# A nanobody against an MSBL1 thioredoxin domain protein

The target was a thioredoxin domain-containing protein from candidate division MSBL1.

Target sequence: MDDTVELNDKNFVEEVLEHDGPVFVDFWGSWCTACQQMEPVVTELEKKYDGEEIKIGHLNIDKNPQISSKYEIEETPTHILFENGEVVERQMGAMAKRQLEKMFQKVLDG

Starting nanobody, numbered sequentially along the chain: QVQLQESGGGLVQAGGSLRLSCAASGTTSDILAMGWYRQAPGKERELVASISSDGNTKYADSVKGRFTISRDNAKNTVYLQMNSLKPEDTAVYYCAVHRRSEYYPGSYKIYWGQGTQVTVSS

None of these binders was made or tested, and every structure and binding effect here is a prediction.

## CDR1 and the middle of CDR3

The first step combined L32F, A33L and S107Y. In CDR1, Leu32 grazed the target's Trp31 and Ala33 packed against it, while Ser107 in CDR3 hydrogen-bonded to the backbone of the target's Thr76. Introduced into the starting design, the substitutions produced a predicted loss in binding. No reliable pose emerged, though all three side chains had grown, so crowding was a plausible cause.

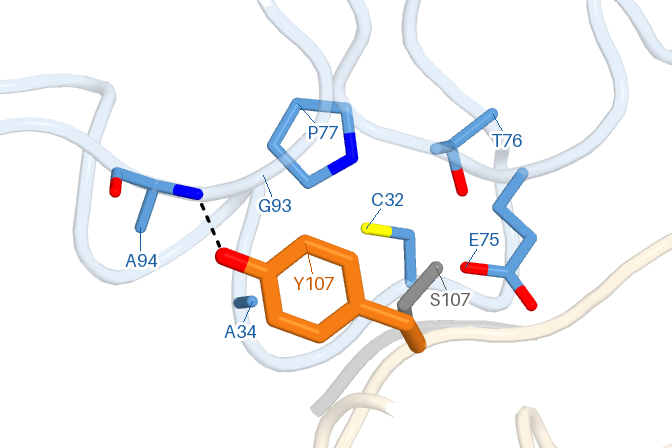
S107Y near the target's Thr76 and Pro77, with the old side chain gray, the new one orange and target residues blue. The close-ups each come from a single predicted structure, whose polar contacts are dashed; the text counts only contacts that most of the models share.

The second step changed the same Trp31 and Thr76 contacts through L32I, A33P and S107Y. This variant was expected to bind far less tightly than the starting design, and its placement was uncertain. Proline may have distorted CDR1, or the tyrosine common to both attempts may have fitted poorly.

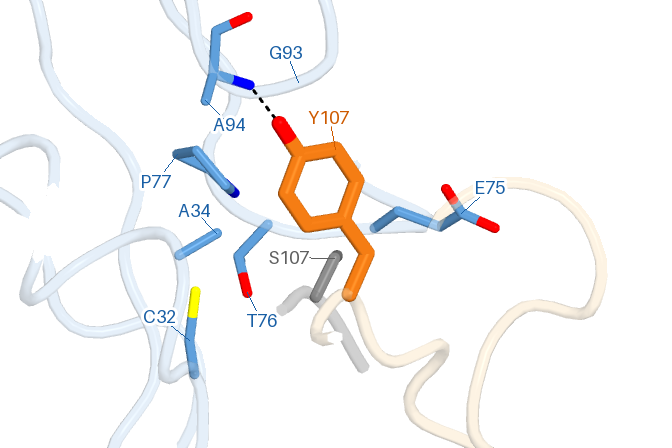
S107Y with the target's Cys32, Ala34, Thr76 and Pro77.

Next came Y103R and G106R in CDR3. Tyr103 had no steady contact, whereas Gly106 made backbone hydrogen bonds with the target's Thr33 and Ala34. Applied to the starting design, the pair strongly favored predicted binding and became the reference, the design to beat.

Arg103 lay at the edge of the target's Glu74 and Glu75, and Arg106 traded the glycine's bonds for packing on the target's Ala94. The binder's Pro105 gained a backbone bond to Ala94, and its framework Tyr37 and Arg45 bonded to the target's Asp62, although Ser107 lost its bond. Added positive charge may have suited this acidic surface, but neither arginine could be credited alone.

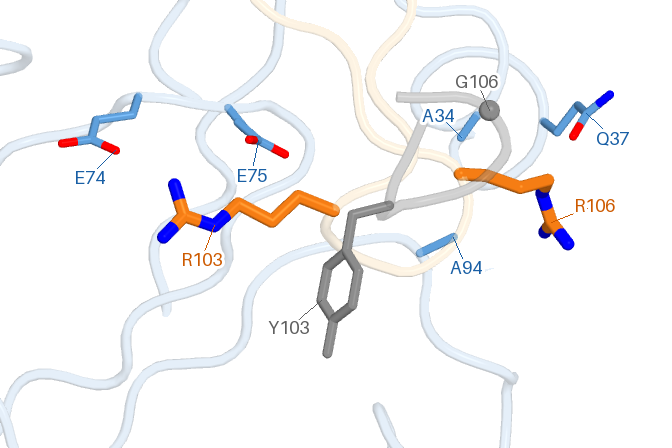
G106R and Y103R near the target's Ala34, Glu74, Glu75 and Ala94, with the old binder laid onto the new pose.

## CDR2 and the contacts around the target's Glu75

Step four brought S50N and K58D in CDR2, with S101D and Y104F in CDR3. Ser50 packed on the target's Trp31 and Lys58 had no regular partner. Ser101 hydrogen-bonded to the target's Glu75, and Tyr104 rested on Glu75 and Met92. When introduced into this binder, the set severely impaired predicted binding, leaving no dependable pose. An aspartate facing Glu75 could have replaced a hydrogen bond with repulsion.

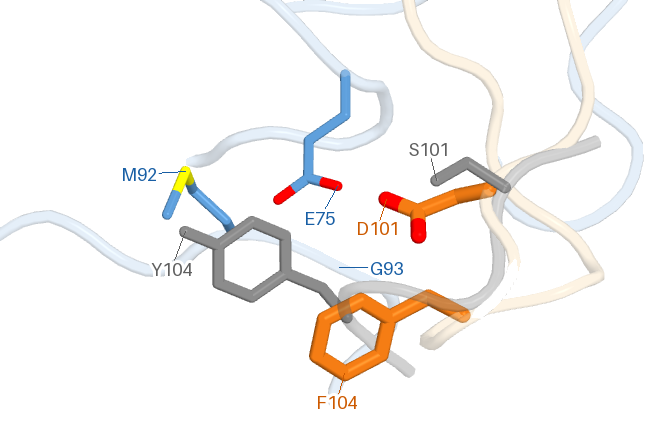
Y104F and S101D beside the target's Glu75, Met92 and Gly93.

S52N, P105L, R106N and K109Q followed. On the target, Ser52 had touched Trp31, Pro105 and Arg106 had engaged Ala94, and Lys109 had lain against Glu74 and Glu75. Under these substitutions, modelled affinity went down. Asn52 lost steady contact, Leu105 and Asn106 only brushed the surface, and Gln109 hydrogen-bonded to Glu75. Ser107 recovered its bond, but that apparently did not make up for looser packing and the loss of positive charge.

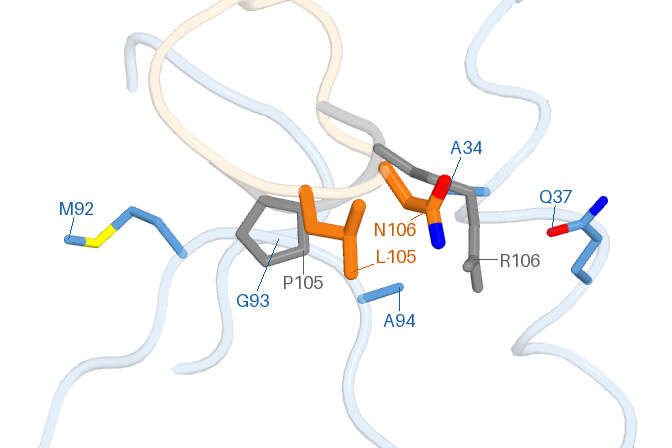
R106N and P105L near the target's Ala34, Gly93 and Ala94.

Step six tried R106G, Y108A and K109R. Arg106 sat on the target's Ala94 and Lys109 on its glutamate pair, while Tyr108 covered the target's Cys32, Thr33 and Ala34 and made a backbone bond with Thr76. Binding rose, per the model, and this variant became the reference.

The restored Gly106 again bonded to Thr33 and Ala34, though Pro105 released Ala94. Ala108 kept the Cys32 contact and the Thr76 bond, neither of which needed a ring. Arg109 formed salt bridges with Glu74 and Glu75, as its broad guanidinium group is well suited to do. Small residues may have let the loop settle against the target's backbone while the arginine secured it.

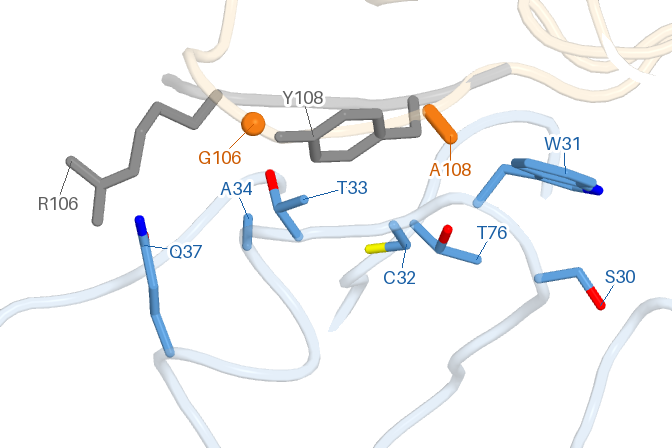
Y108A and R106G with the target's Cys32, Thr33, Ala34 and Thr76.

## The target's Trp31 and Met92 patches

The seventh step combined L32Q, S52D, H98N and Y104V. Leu32, Ser52 and His98 all packed on the target's Trp31, with His98 also touching the target's Ser30 and hydrogen-bonding to its Asp62. Tyr104 lay across the target's Glu75, Met92 and Gly93. Introduced into the reference, the set produced a large loss in computed binding, with no trustworthy pose. More polar surroundings may have suited the tryptophan poorly, and valine offered less surface than a ring.

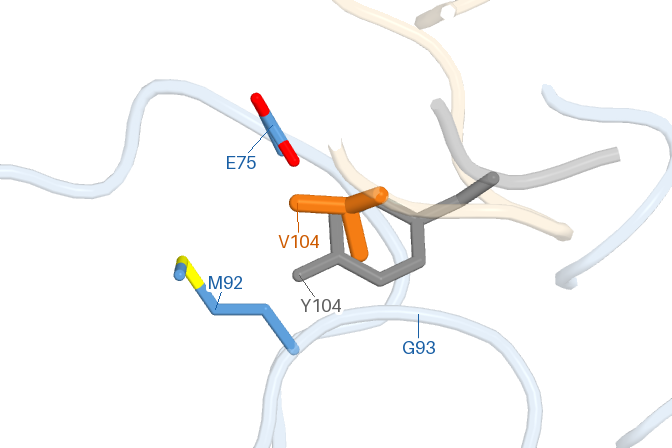
Y104V beside the target's Glu75, Met92 and Gly93.

L32W, S52F, H98L and Y104M replaced the same Trp31 and Met92 contacts with hydrophobic side chains. The variant was expected to bind far less tightly than the reference, and it too could not be placed with confidence. Hydrophobicity alone seemed insufficient: the new rings may have crowded Trp31, and leucine could not hydrogen-bond to Asp62.

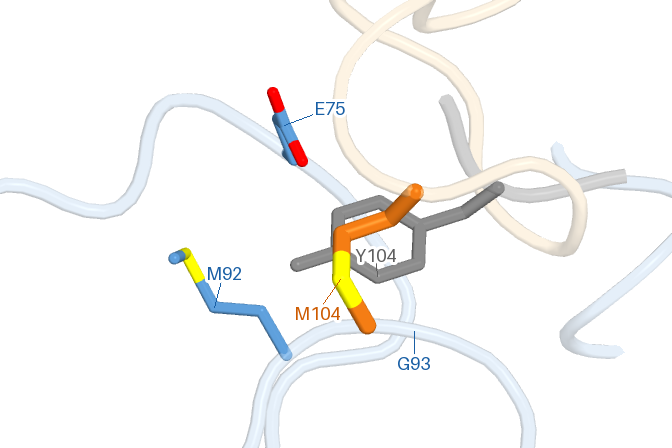
Y104M with the target's Glu75, Met92 and Gly93.

Step nine made S52G, S101N, Y104W and S107Q. The three serines respectively contacted the target's Trp31, Glu75 and Thr76 backbone, and Tyr104 covered the Met92 patch. Applied to the reference, these changes heavily disfavored predicted binding. The pose was unresolved, leaving it a guess that the enlarged CDR3 side chains lacked room.

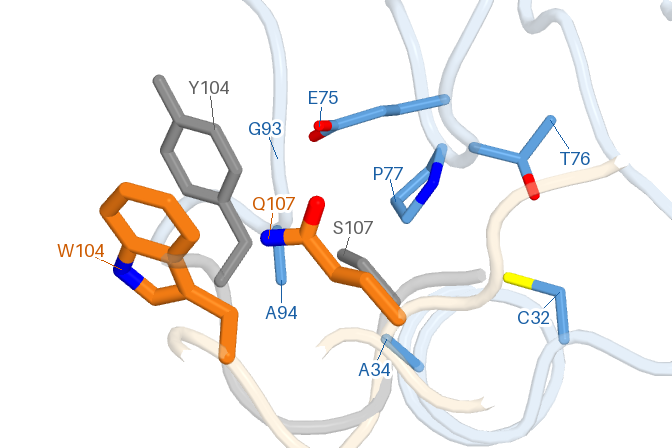
S107Q and Y104W near the target's Glu75, Thr76, Pro77 and Gly93.

Then came S52N, P105K and A108F. Ser52 touched the target's Trp31, Pro105 skimmed its Ala34, and Ala108 sat on its Cys32. When introduced into this binder, the trio greatly impaired modelled binding. Lys105 made a backbone bond with the target's Ala94 and Phe108 spread over Thr33 and Ala34, but Gly106 lost its backbone-to-backbone bond with Thr33 and Asn52 again left Trp31. The loop seemed to have returned toward its earlier seating, when tyrosine occupied position 108.

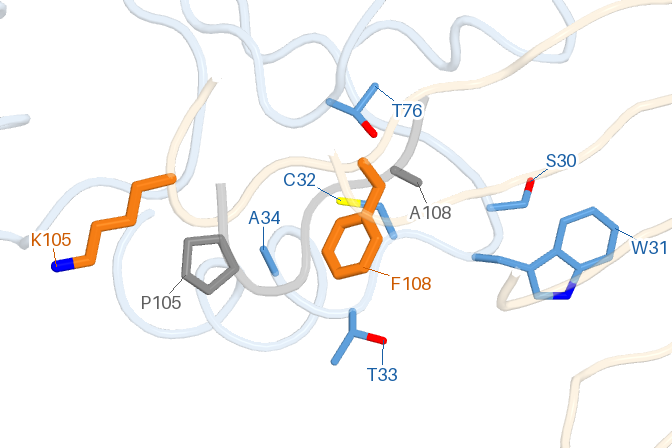
A108F and P105K near the target's Cys32, Thr33, Ala34 and Thr76.

Step eleven combined D30N, H98Y, Y104F and S107G. Asp30 in CDR1 had no steady partner. His98 met the target's Ser30, Trp31 and Asp62, Tyr104 covered the Met92 patch, and Ser107 bonded to Thr76. Under these substitutions, predicted affinity went up, making this the new reference.

Tyr98 preserved the histidine's contacts, including the hydrogen bond, and added packing on Asp62. Phe104 held the same patch without a hydroxyl, Gly107 made only light contacts, and Asn30 stayed clear. Fuller packing at position 98 or one less negative charge could have helped, though the effects were not separated.

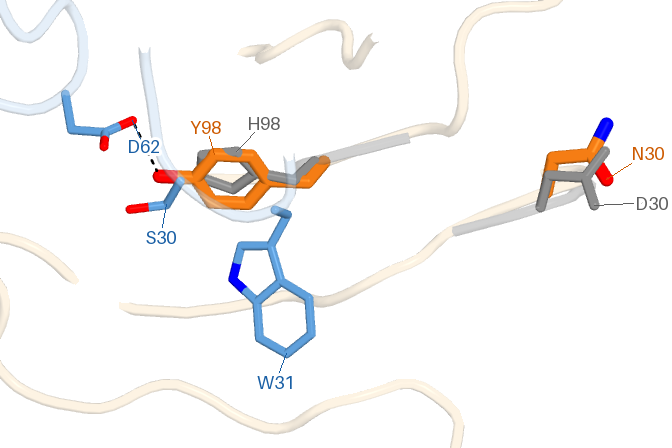
H98Y and D30N, with the target's Ser30, Trp31 and Asp62.

## The Trp31 pocket and the CDR3 turn

Step twelve tried S50N, S52R, Y98L and G106Q. Ser50 grazed the target's Trp31, Ser52 and Tyr98 packed on it, and Tyr98 also bonded to Asp62. Gly106 held the target's Thr33 and Ala34. Binding dropped steeply, per the model, and the pose shifted. Asn50 and Leu98 packed on Trp31 while Arg52 hardly reached it, and Gln106 moved to the target's Ala94. Losing the hydrogen bonds at positions 98 and 106 probably outweighed new ones from the binder's Tyr37.

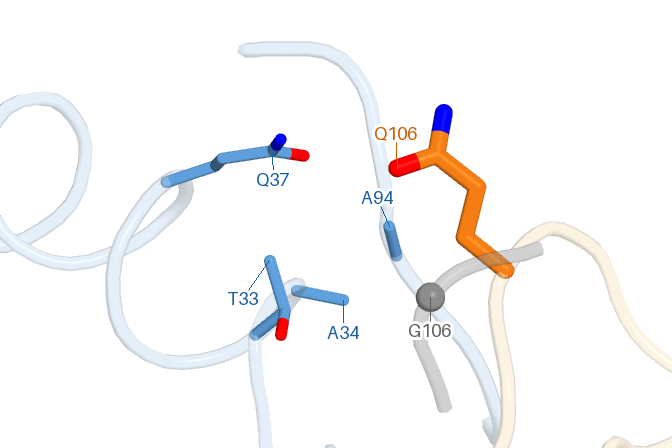
G106Q near the target's Thr33, Ala34, Gln37 and Ala94.

A33I and F104L altered the alanine against the target's Trp31 and the ring on its Glu75, Met92 and Gly93. Introduced into the reference, they produced a large predicted loss in binding. Both new residues kept those partners, but the binder's Leu32 and Ser52 came off Trp31 as Ser50 moved in. Isoleucine may have pushed the pocket apart, and leucine may have covered its patch less well than a flat ring.

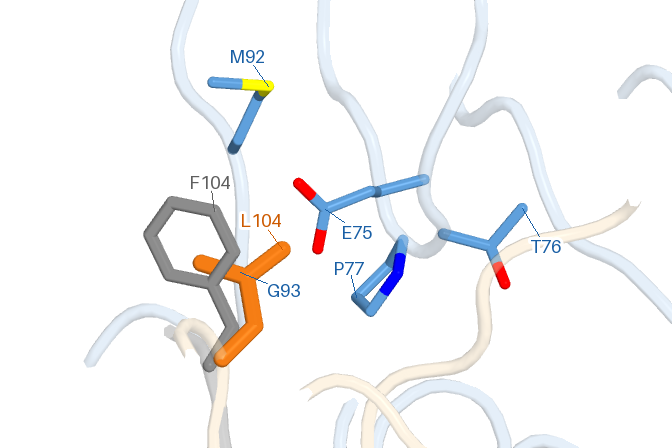
F104L beside the target's Glu75, Met92 and Gly93.

Next were L32M, at a leucine packed on the target's Trp31, and S101Y, at the serine bonded to its Glu75. The variant was expected to bind much less tightly than the reference. Met32 kept its contact, but Tyr101 packed on Glu75 without a hydrogen bond, and Phe104 slid toward the target's Thr76 and Pro77. The tyrosine may have displaced its neighbor as well as costing a polar contact.

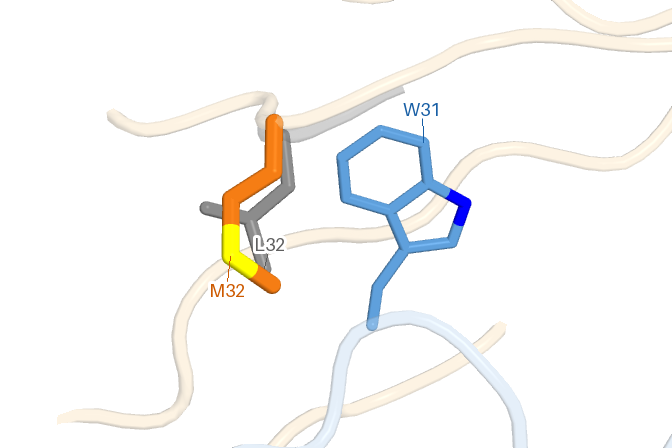
L32M next to the target's Trp31.

Step fifteen made S52T, Y98R, G106Q and G107L. Ser52 and Tyr98 flanked the target's Trp31, Gly106 bonded to its Thr33 and Ala34, and Gly107 lay lightly against its Cys32, Ala34, Thr76 and Pro77. Applied to the reference, the set strongly disfavored computed binding and gave no credible pose. Replacing both glycines may have hindered the loop's close approach.

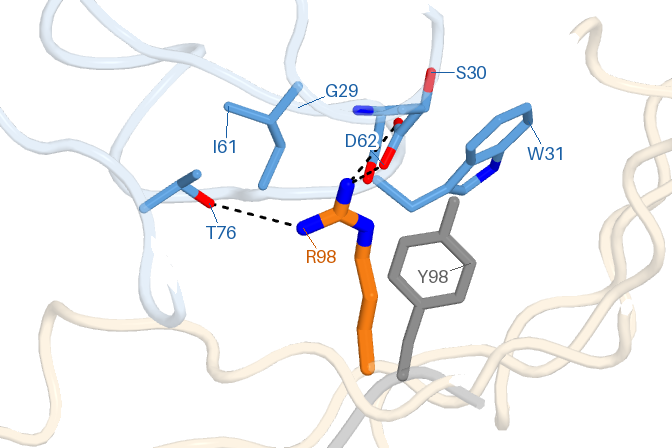
Y98R among the target's Ser30, Trp31, Ile61 and Asp62.

L32F, S101G and G107F changed a contact with the target's Trp31, the serine bond to its Glu75, and the glycine near its Thr76. When introduced into this binder, they badly impaired predicted binding. No convincing placement was found, as with every larger residue tried at position 107, which hinted at limited space there.

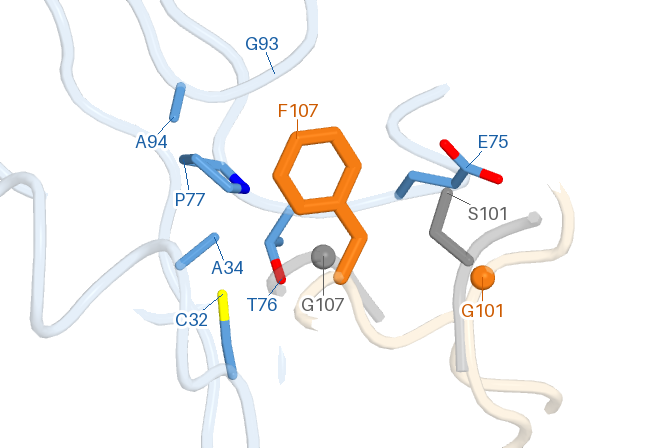
G107F and S101G near the target's Glu75, Thr76 and Pro77.

## The base of CDR3 and the target's glutamates

Step seventeen combined A33Q, S52E, R109E and I110Y. Ala33 and Ser52 touched the target's Trp31, Arg109 paired with its Glu74 and Glu75, and Ile110 packed on its Ile61. Under these substitutions, modelled affinity fell sharply. Gln33 and Tyr110 both gained hydrogen bonds to Trp31, but Glu52 lost contact and Tyr98 gave up its Asp62 bond. Glu109 put a negative charge beside Glu75, probably turning attraction into repulsion.

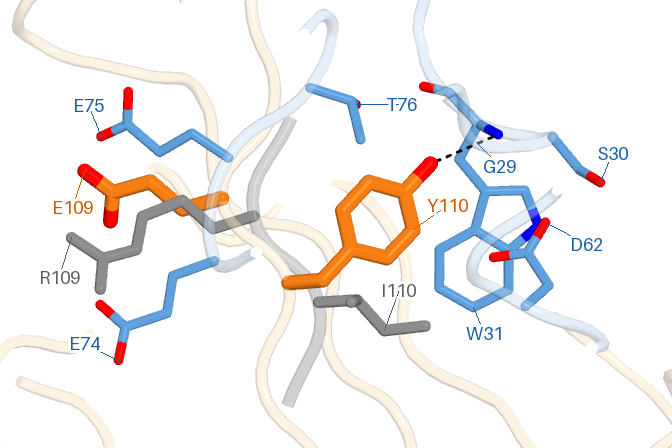
I110Y and R109E near the target's Trp31, Glu74 and Glu75.

Step eighteen tried S52A, A108D and R109Q, changing residues that met the target's Trp31, Cys32 and glutamate pair, respectively. Binding dropped markedly, per the model. Ala52 stayed on Trp31, and Asp108 kept the alanine's contacts while adding a bond to the backbone of the target's Thr33. Gln109 still packed on Glu75, but the salt bridges were gone. That loss, along with a new acid facing an acidic surface, was a likely cause.

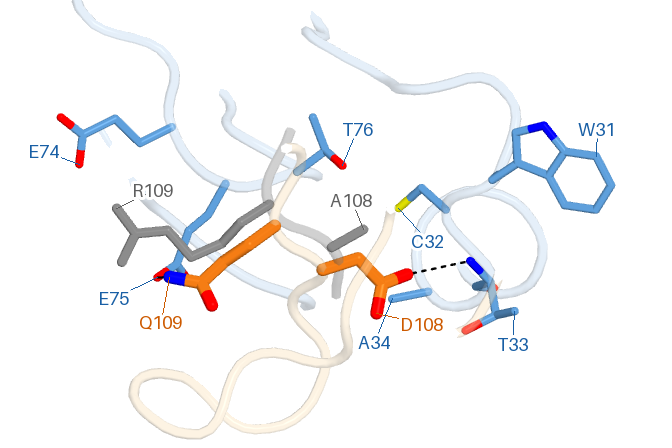
A108D and R109Q with the target's Cys32, Thr33, Glu74 and Glu75.

## The whole interface

The best design came from step eleven and carried D30N, H98Y, Y103R, Y104F, S107G, Y108A and K109R. It had a confidently modelled interface and was predicted to bind far better than the starting nanobody.

Its sequence: QVQLQESGGGLVQAGGSLRLSCAASGTTSNILAMGWYRQAPGKERELVASISSDGNTKYADSVKGRFTISRDNAKNTVYLQMNSLKPEDTAVYYCAVYRRSERFPGGARIYWGQGTQVTVSS

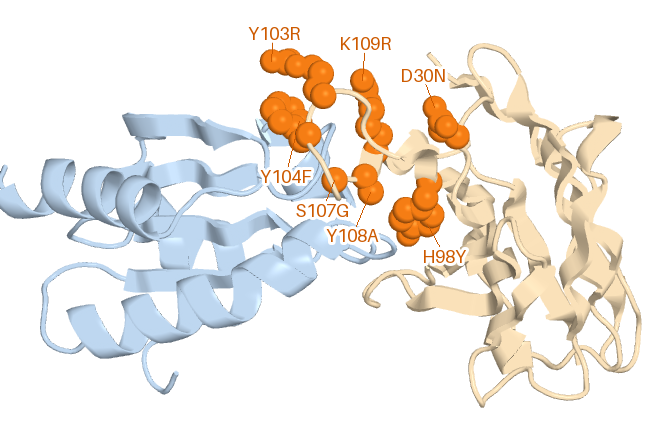
The final complex, with the target pale blue, the binder pale orange and side chains that differ from the start as orange spheres.

Because substitutions always came in groups, the preferences of individual positions remained inferences. Around the target's Trp31, the predictions favored the binder's Leu32, a small Ala33 and Ser52, and a Tyr98 able both to pack and to hydrogen-bond to the target's Asp62. The binder's Tyr37, Glu44, Arg45, Ile110 and Trp112 added support along the target's stretch from Ile61 to Pro65.

Across CDR3, they favored a small hydrogen-bond donor at 101, phenylalanine at 104 on the target's Met92 patch, and arginines at 103 and especially 109 facing its Glu74 and Glu75. A compact Gly106, Gly107 and Ala108 suited backbone bonding to the target's Thr33, Ala34 and Thr76. The predictions argued against extra bulk at binder positions 32, 33, 52 and 107, acids near the target's glutamates, and giving up the charge at 109, even when new contacts appeared elsewhere.